Substitutions in a minibinder against a GNAT acetyltransferase domain

The target was an acetyltransferase (GNAT) domain-containing protein from Hymenobacteraceae.

Target sequence: MVEAVKYAPEHQLVWDAFVASSKNGTFLLQRDYLDYHADRFTDHSLLFYRKGKLIALLPANQTAQEVQSHGGLTYGGVISDGRMRTGIMLEVFEAMLAYYQGQGVRHIKYKAIPHIYHQLPSEEDLYALFRYQAVLYRRDVNSVVDINNRLPYSVLRKRKLKQAPLLVLEKSMAYDSFMQLKRELLQEKYQVMPAHSTAEILRLASCFPDNISLYTASEVGVLVAGIVIYETPTVAHAQYIGATARGLDIGALDVLTDWLLTEVYVHKKYFSFGVSTEQQGQYLNEGLARNKESYGGRTVVHDFYELAL

Starting minibinder: SNEAMYIELIDLFNEFYFDNGKDMSDGKDIEEFYKLGKELLKKYFGNDDEELLQDMPDQVWFVASS

The predicted pose of the binder on its target:
């Protein structure tokens, strides 16, 4: 019988150790990342014990009678390790539903961890969601490159790469310069300060130096493009992307992306460009998707389920 | 050469972005951006480089929306 225990600060070491040894967890699911926005989210994460052993985690926040796993993250859901079995996951969901029902929760919103982040097959939760009659209410489209089986670049990507001038490509610590490039992109005409935060990215990068990196392209000492990468064991994900009009014109973003795909992250399984859907997945921004697909990206879905209690 | 057109497309994106309170989730606003962006580019290039006419607004969205 699985027992659900509410997360409290004394559990942090056990929580983070389990995430690190899990088959489907990433650094987004460690407490220092989750708790960075603690002022915006009321934590209601759970630990699941079976026969006295920690077997699963659920990162979660609560607002009124709704629990989300997790409202502040790109993905969430049940974190498990190689000991997980489908029948045990059914027991985990039974315990989760009983616990939250006893807390007066009426709805659980569940952001499944996409398969590209799984170090081992980890879809036991999808079966449990089906068995407990969860409703798929949102599906987003991510564009992902299989790094070791890349599809060809589009004709225009190849043309821009061929025509690009010599650029200095590097891993950089100059997050402030990159954020300034982003601010100028969004405010030059309207003279409006963009939503920051250089301090936010600097703090997260300092907390997760092995997972968060900035890569830049410069033309004769002038920054013209940059990409912030969130790196997991299996995925290099483009979290923030920027280029000047000059950078776009000369193919600096094309060159920088090609360098990440063919050299810097050649040892990852996947490169993720991010989602291109709006309106809870009901609208595809075709131009955004087309640009990501021009580098050989193809569809991996991000799925969102609702359980009624 | 094409830098000036990228500047104008970025300005067009910002107009829609700020006019909609930084919420570009309405598909109509996305469609209108592409309509006006392509009309702008056709004015300067004509229709002889369809790949570039398609790519320039796609790349503007890519860098501006992240």
């Amino acid at each position: 019988m699985v027992e659900a225990v509410k997360y409290a600060p004394e559990h942090q070491l056990v929580w983070d150790a389990f995430v690190a040894s899990s088959k489907n967890g990433t650094f987004l699911l460690q407490r220092d990342y989750l708790d960075y926005h603690a002022d915006r989210f009321t934590d209601h994460s759970l630990l699941f014990y079976r026969k006295g052993k920690l077997i699963a985690l659920l990162p979660a926040n609560q607002t009124a009678q709704e629990v989300q796993s997790h409202g502040g993250l790109t993905y969430g859901g049940v974190i498990s390790d190689g000991r997980m079995r489908t029948g045990i996951m059914l027991e985990v969901f039974e315990a989760m539903l009983a616990y939250y029902q006893g807390q007066g929760v009426r709805h659980i919103k569940y952001k499944a961890i996409p398969h590209i982040y799984h170090q081992l097959p980890s879809e036991e939760d999808l079966y449990a969601l089906f068995r407990y009659q969860a409703v798929l209410y949102r599906r987003d489209v991510n564009s992902v490159v299989d790094i070791n089986n890349r599809l060809p670049y589009s004709v225009l990507r190849k043309r821009k790469l061929k025509q690009a001038p010599l650029l200095v490509l590097e891993k950089s610590m100059a997050y402030d310069s990159f954020m300034q490039l982003k601010r100028e992109l969004l405010q030059e005409k309207y003279q409006v300060m963009p939503a920051h935060s250089t301090a936010e990215i600097l703090r997260l990068a300092s907390c997760f130096p092995d997972n968060i990196s900035l890569y830049t392209a410069s033309e004769v000492g002038v920054l013209v493009a940059g990409i912030v990468i969130y790196e997991t064991p299996t995925v290099a994900h483009a979290q923030y992307i920027g280029a000047t009009a000059r950078g776009l014109d000369i193919g600096a973003l094309d060159v920088l992306t090609d360098w990440l795909l063919t050299e810097v992250y050649v040892h990852k399984k996947y490169f993720s460009f991010g989602v291109s859907t709006e309106q809870q997945g009901q609208y595809l921004n075709e131009g955004l998707a087309r640009n990501k697909e021009s580098y050989g990206g193809r569809t991996v879905v991000h799925d969102f389920y609702e359980l009624a209690l | 050469s094409n830098e000036a057109m990228y500047i104008e497309l970025i300005d067009l994106f910002n107009e829609f972005y700020f006019d909609n309170g930084k919420d570009m989730s309405d598909g109509k606003d996305i469609e209108e951006f592409y309509k006006l962006g392509k009309e702008l580019l056709k004015k300067y290039f004509g229709n002889d480089d369809e790949e570039l006419l398609q790519d320039m607004p796609d790349q503007v969205w890519f860098v501006a929306s992240s």

All structures and binding effects described here were predicted, and none was measured.

The first variant, E51M/L52F/V63A, sent computed binding sharply down and had no reliable docked structure. In the binder's third helix, Glu51 and Leu52 had only grazed the target near Leu156, whereas Val63 had packed against the target's Leu185, Gly242 and Leu248. Alanine may have underfilled that hydrophobic site, although the three substitutions could not be separated.

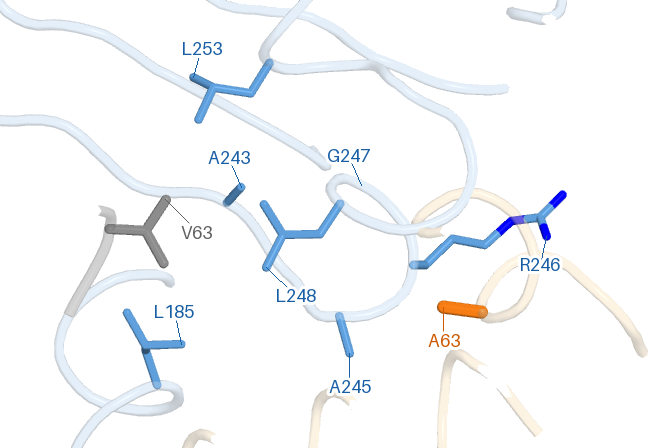
V63A laid onto the earlier pose near target Leu185, Ala245 and Leu248, with the old side chain gray, the new one orange and target residues blue. Each close-up shows one of several predicted models, with close polar atoms joined by dashes; only those that persist from model to model count as bonds in the text.

With F18N/E51I/V63P, computed binding also fell steeply, leaving no credible complex. Phe18, in the first helix, had covered the target's Leu186, Tyr190 and Val192, a greasy surface poorly suited to asparagine. Proline could also have distorted the helix where Val63's backbone had hydrogen-bonded to target Lys182.

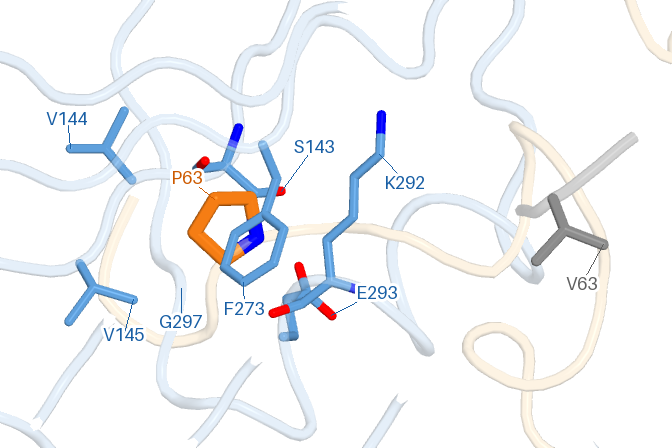
V63P laid onto the earlier pose, with target Val144, Phe273 and Lys292.

N2Y/I7L/V63A brought a large drop in computed binding and an uncertain placement. Asn2 had bonded through its backbone to target Asp249, and Ile7 had rested on target Ala245. Recurring losses when Val63 changed made it a suspect, but it was never changed alone.

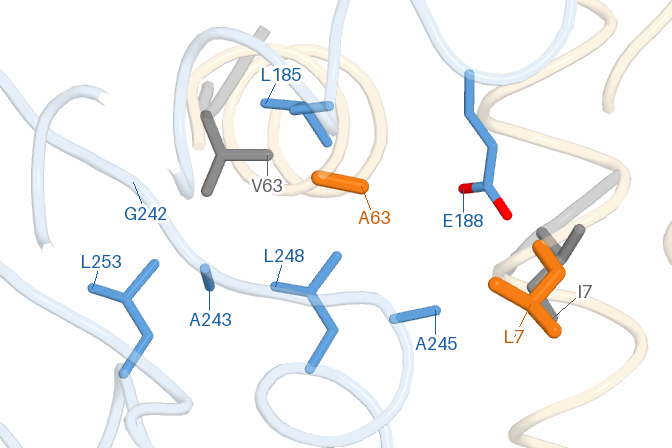
V63A and I7L laid onto the earlier pose near target Leu185, Ala245 and Leu248.

Computed binding went far down for I10L/F13Y/Q59Y, which could not be docked convincingly. Ile10 had packed on the target's Leu185 and Ala245, while Phe13 was peripheral. Gln59 had lain against target Leu248 and hydrogen-bonded to Asn291, an arrangement that a bulky tyrosine might not reproduce.

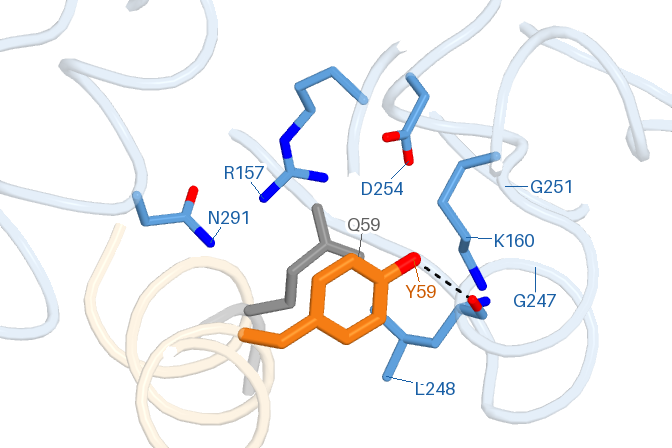
Q59Y with target Arg157, Leu248 and Asn291.

F18M/D58S/F62L left computed binding about level. Met18 kept the target's Tyr190 and Val192 but let go of Leu186. Ser58 traded a salt bridge with target Arg290 for a hydrogen bond to Asn291. In the target pocket that had held Phe62, leucine retained Ile241 and Leu288 but lost Leu253, Phe273, Asn291 and Lys292. New hydrogen bonds from binder Tyr34 may have compensated. The starting sequence remained the working design.

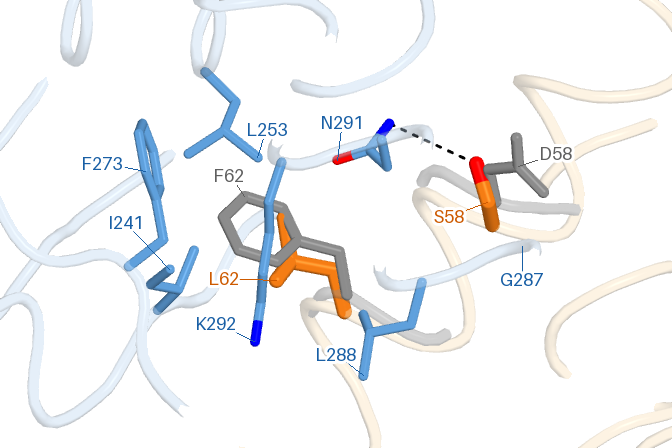
F62L and D58S with target Ile241, Phe273, Leu288, Arg290's neighbor Gly287, and Asn291.

After E3R/E31M/Y34N, computed binding plunged and no dependable pose remained. Glu3 had sat close to the like-charged target Asp249, so arginine might have seemed suitable, but target Arg246 was also adjacent. In the second helix, Glu31 had made little contact, while Tyr34 had lain on target Gly287, which asparagine would cover less well. The cause stayed unresolved.

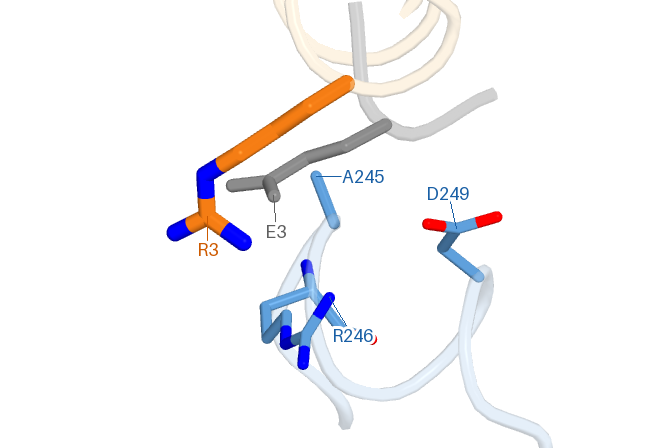
E3R laid onto the earlier pose beside target Ala245, Arg246 and Asp249.

E15P alone drove computed binding far down, and the binder's position became uncertain. The backbone of Glu15 had hydrogen-bonded to target Tyr190. Proline lacks the amide hydrogen that a helix relies on, so it probably disturbed the first helix and this contact with it.

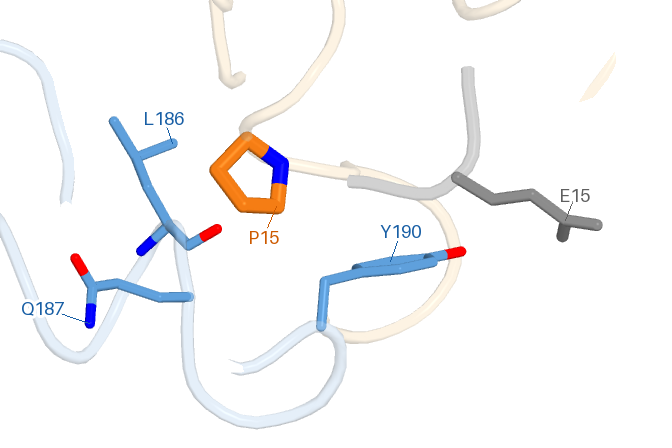
E15P laid onto the earlier pose near target Leu186, Gln187 and Tyr190.

E3L raised computed binding. Leucine kept the glutamate's packing against the target's Ala245, Arg246 and Asp249 without placing a negative charge beside Asp249, which likely explained the gain. Elsewhere, binder Gly27 and Glu31 gained hydrogen bonds to target Gln279 and Tyr283, respectively, while Ile7, Ser25 and Trp61 gave up contacts. This variant became the working design.

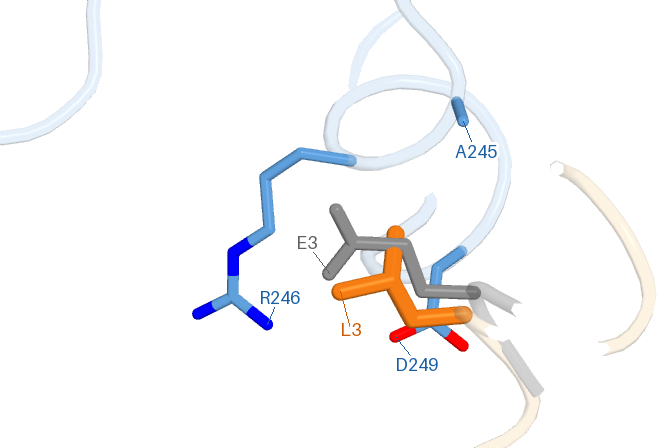
E3L beside target Ala245, Arg246 and Asp249.

On that background, L3V/Y6H/D11N lowered computed binding greatly and gave no trustworthy complex. Tyr6 had packed on the target's Ala245, Leu248 and Asp249 and hydrogen-bonded to Lys160, while Asp11 had bonded to target Gln187. Valine and histidine are smaller than the residues they replaced and may have loosened the first helix's fit.

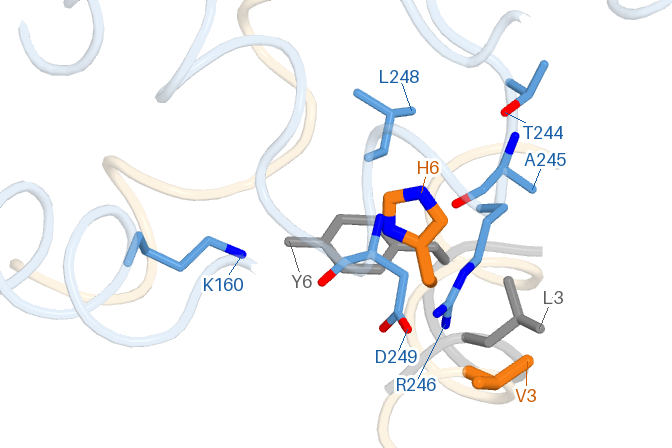
Y6H and L3V with target Lys160, Ala245, Leu248 and Asp249.

Computed binding held steady with F62W. Tryptophan occupied the same target pocket, formed by Ile241, Leu253, Phe273, Leu288 and Asn291, and exchanged Lys292 for Tyr295. The larger ring fitted without a clear advantage and was not adopted at this point.

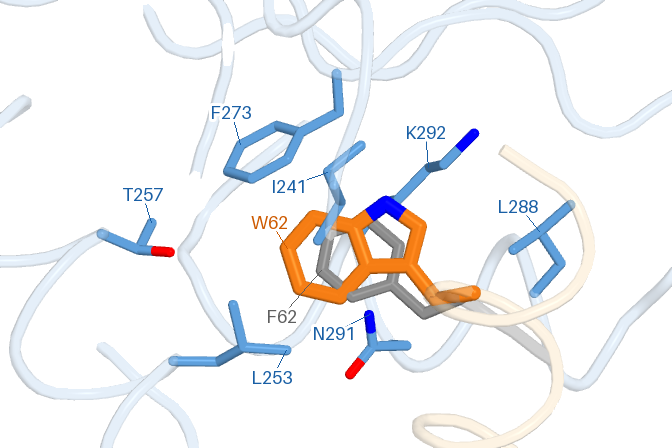
F62W among target Ile241, Leu253, Phe273 and Leu288.

S25T made little difference to computed binding. In the loop after the first helix, serine had hydrogen-bonded to target Glu278, and threonine packed against it instead. The trade appeared even, and serine stayed.

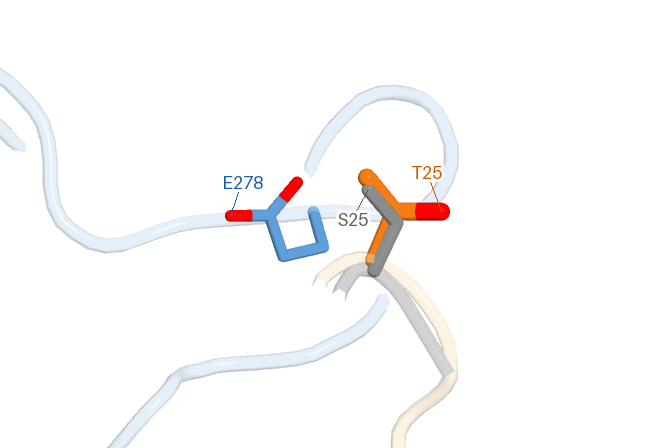
S25T beside target Glu278.

For E51G, computed binding was essentially unchanged. Glutamate had only brushed the target's Val155 and Leu156, and glycine still skimmed Leu156, suggesting that this side chain contributed little. New backbone hydrogen bonds elsewhere brought no clear benefit, and Glu51 was kept.

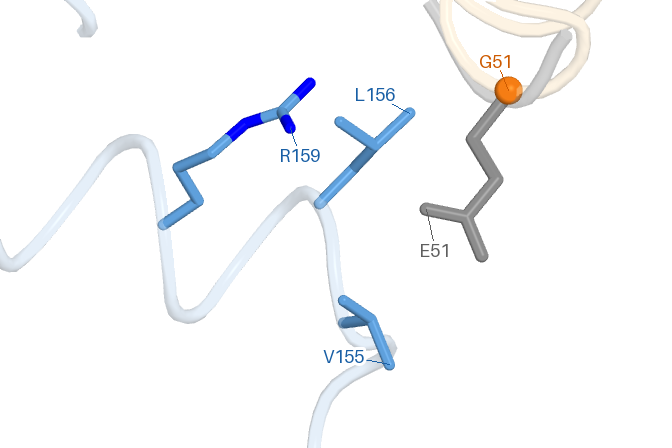
E51G near target Val155, Leu156 and Arg159.

D19E/F62W/A64M took computed binding up. Glu19 still packed on target Tyr190 but lost the aspartate's hydrogen bond, and Trp62 again reached target Tyr295. Met64 packed on target Leu185, which alanine had scarcely reached. Binder Ile10 and Val63 both left Leu185, with Val63 also exchanging target Leu248 for Ala243. Since F62W alone had been neutral, the gain presumably involved the other substitutions or the combination. Methionine's longer hydrophobic reach was a plausible but unisolated cause. All three joined Leu3 in the working design.

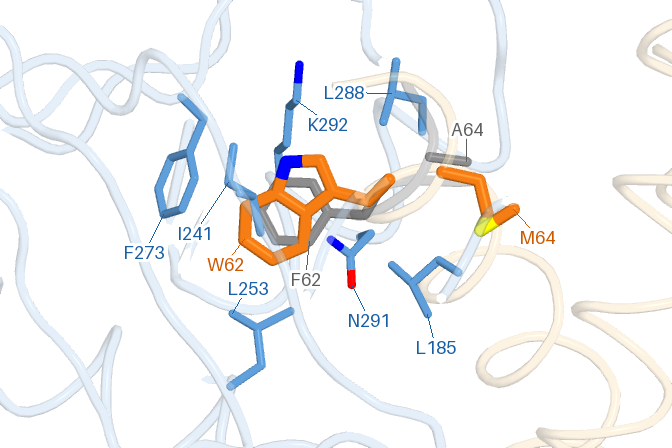
F62W and A64M with target Leu185, Ile241, Phe273 and Leu288.

Y6R caused a steep fall in computed binding, with no well-defined placement. Arginine might have paired with target Asp249, but it removed the ring lying on the target's Ala245 and Leu248 and put a positive charge where tyrosine had bonded to Lys160. As a lone substitution it showed that position 6 was sensitive, and it suggested that histidine had contributed to the earlier loss.

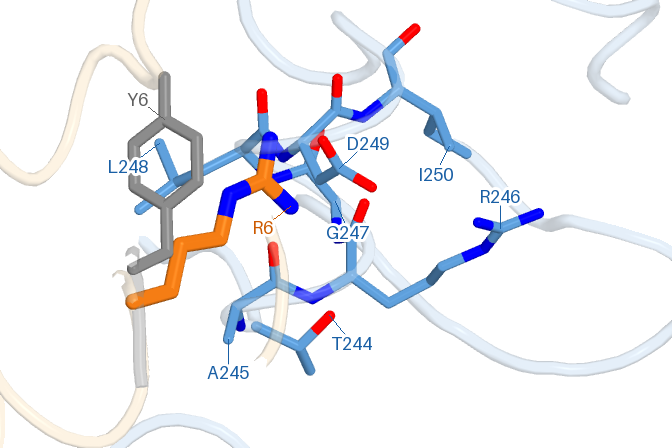
Y6R laid onto the earlier pose near target Ala245, Leu248 and Asp249.

D58E barely moved computed binding. The longer acid preserved both the packing on target Gly287 and the salt bridge to Arg290, and binder Gln59 added a hydrogen bond to target Tyr295. Asp58 was retained.

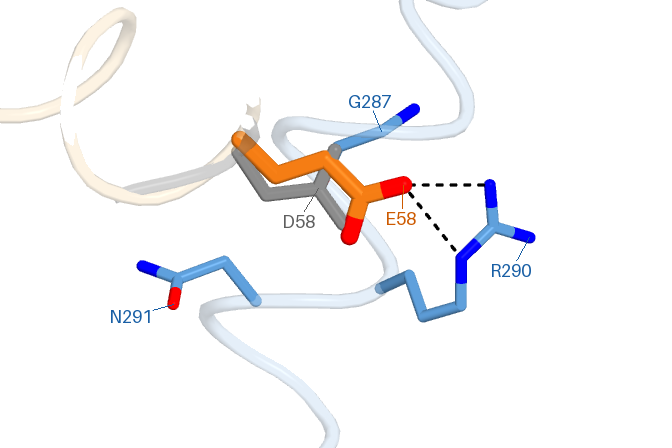
D58E with target Gly287, Arg290 and Asn291.

Computed binding stayed much the same with F18I/S25T/D58N, which was not carried forward. Ile18 held only target Tyr190, and Thr25 packed on target Glu278. Asn58 gave up the salt bridge but hydrogen-bonded to the backbone of target Gly287. As with serine earlier, a neutral polar residue seemed able to stand in for the acid.

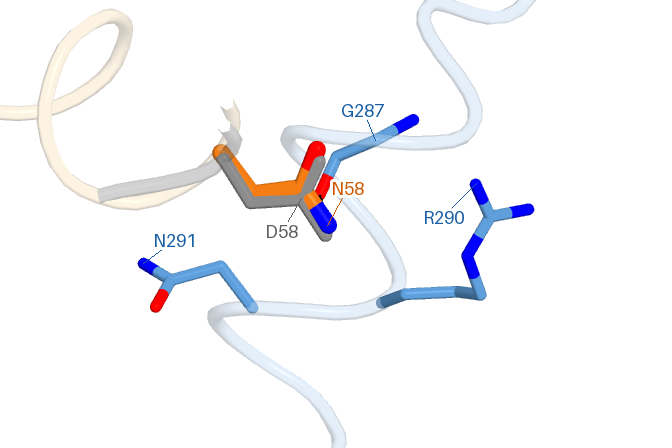
D58N with target Gly287, Arg290 and Asn291.

F18I by itself had no appreciable effect on computed binding. Isoleucine lost the target's Leu186 and Val192 yet stayed on Tyr190. Methionine had also kept that contact, so hydrophobic cover of Tyr190 may have been enough. Phe18 remained.

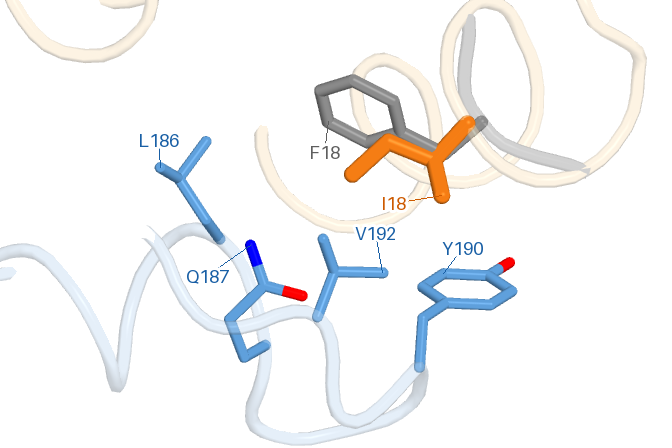
F18I with target Leu186, Tyr190 and Val192.

The best design overall was E3L/D19E/F62W/A64M, with computed binding far above that of the start and a confidently predicted interface.

Final minibinder: SNLAMYIELIDLFNEFYFENGKDMSDGKDIEEFYKLGKELLKKYFGNDDEELLQDMPDQVWWVMSS

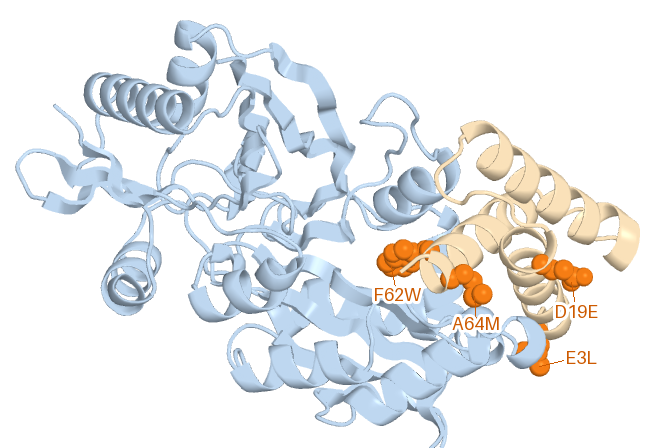
The final complex, with the target pale blue, the binder pale orange and the side chains that differed from the start as orange spheres.

The predictions favored a first helix fitted closely against the target's Ala245 to Asp249 stretch, with uncharged leucine at binder position 3 and tyrosine at 6. Further along, position 18 accepted several hydrophobic side chains against target Tyr190. In the third helix, the favored design placed a large hydrophobe at 62 in the pocket around target Ile241 and Leu288, valine at 63, and methionine at 64 against target Leu185. Binder Tyr34 and Gln59 combined packing with hydrogen bonds near the target's Asn285 to Asn291. Position 58 tolerated acidic or neutral polar residues, and positions 25 and 51 were indifferent to the single changes tried.

The clearest things to avoid, according to the predictions, were an acid at binder position 3 beside target Asp249, arginine at 6 and proline at 15 within the first helix. Replacing Tyr34, Gln59 or Val63 also accompanied large losses in computed binding, though only alongside other substitutions, so the case for preserving them was less certain.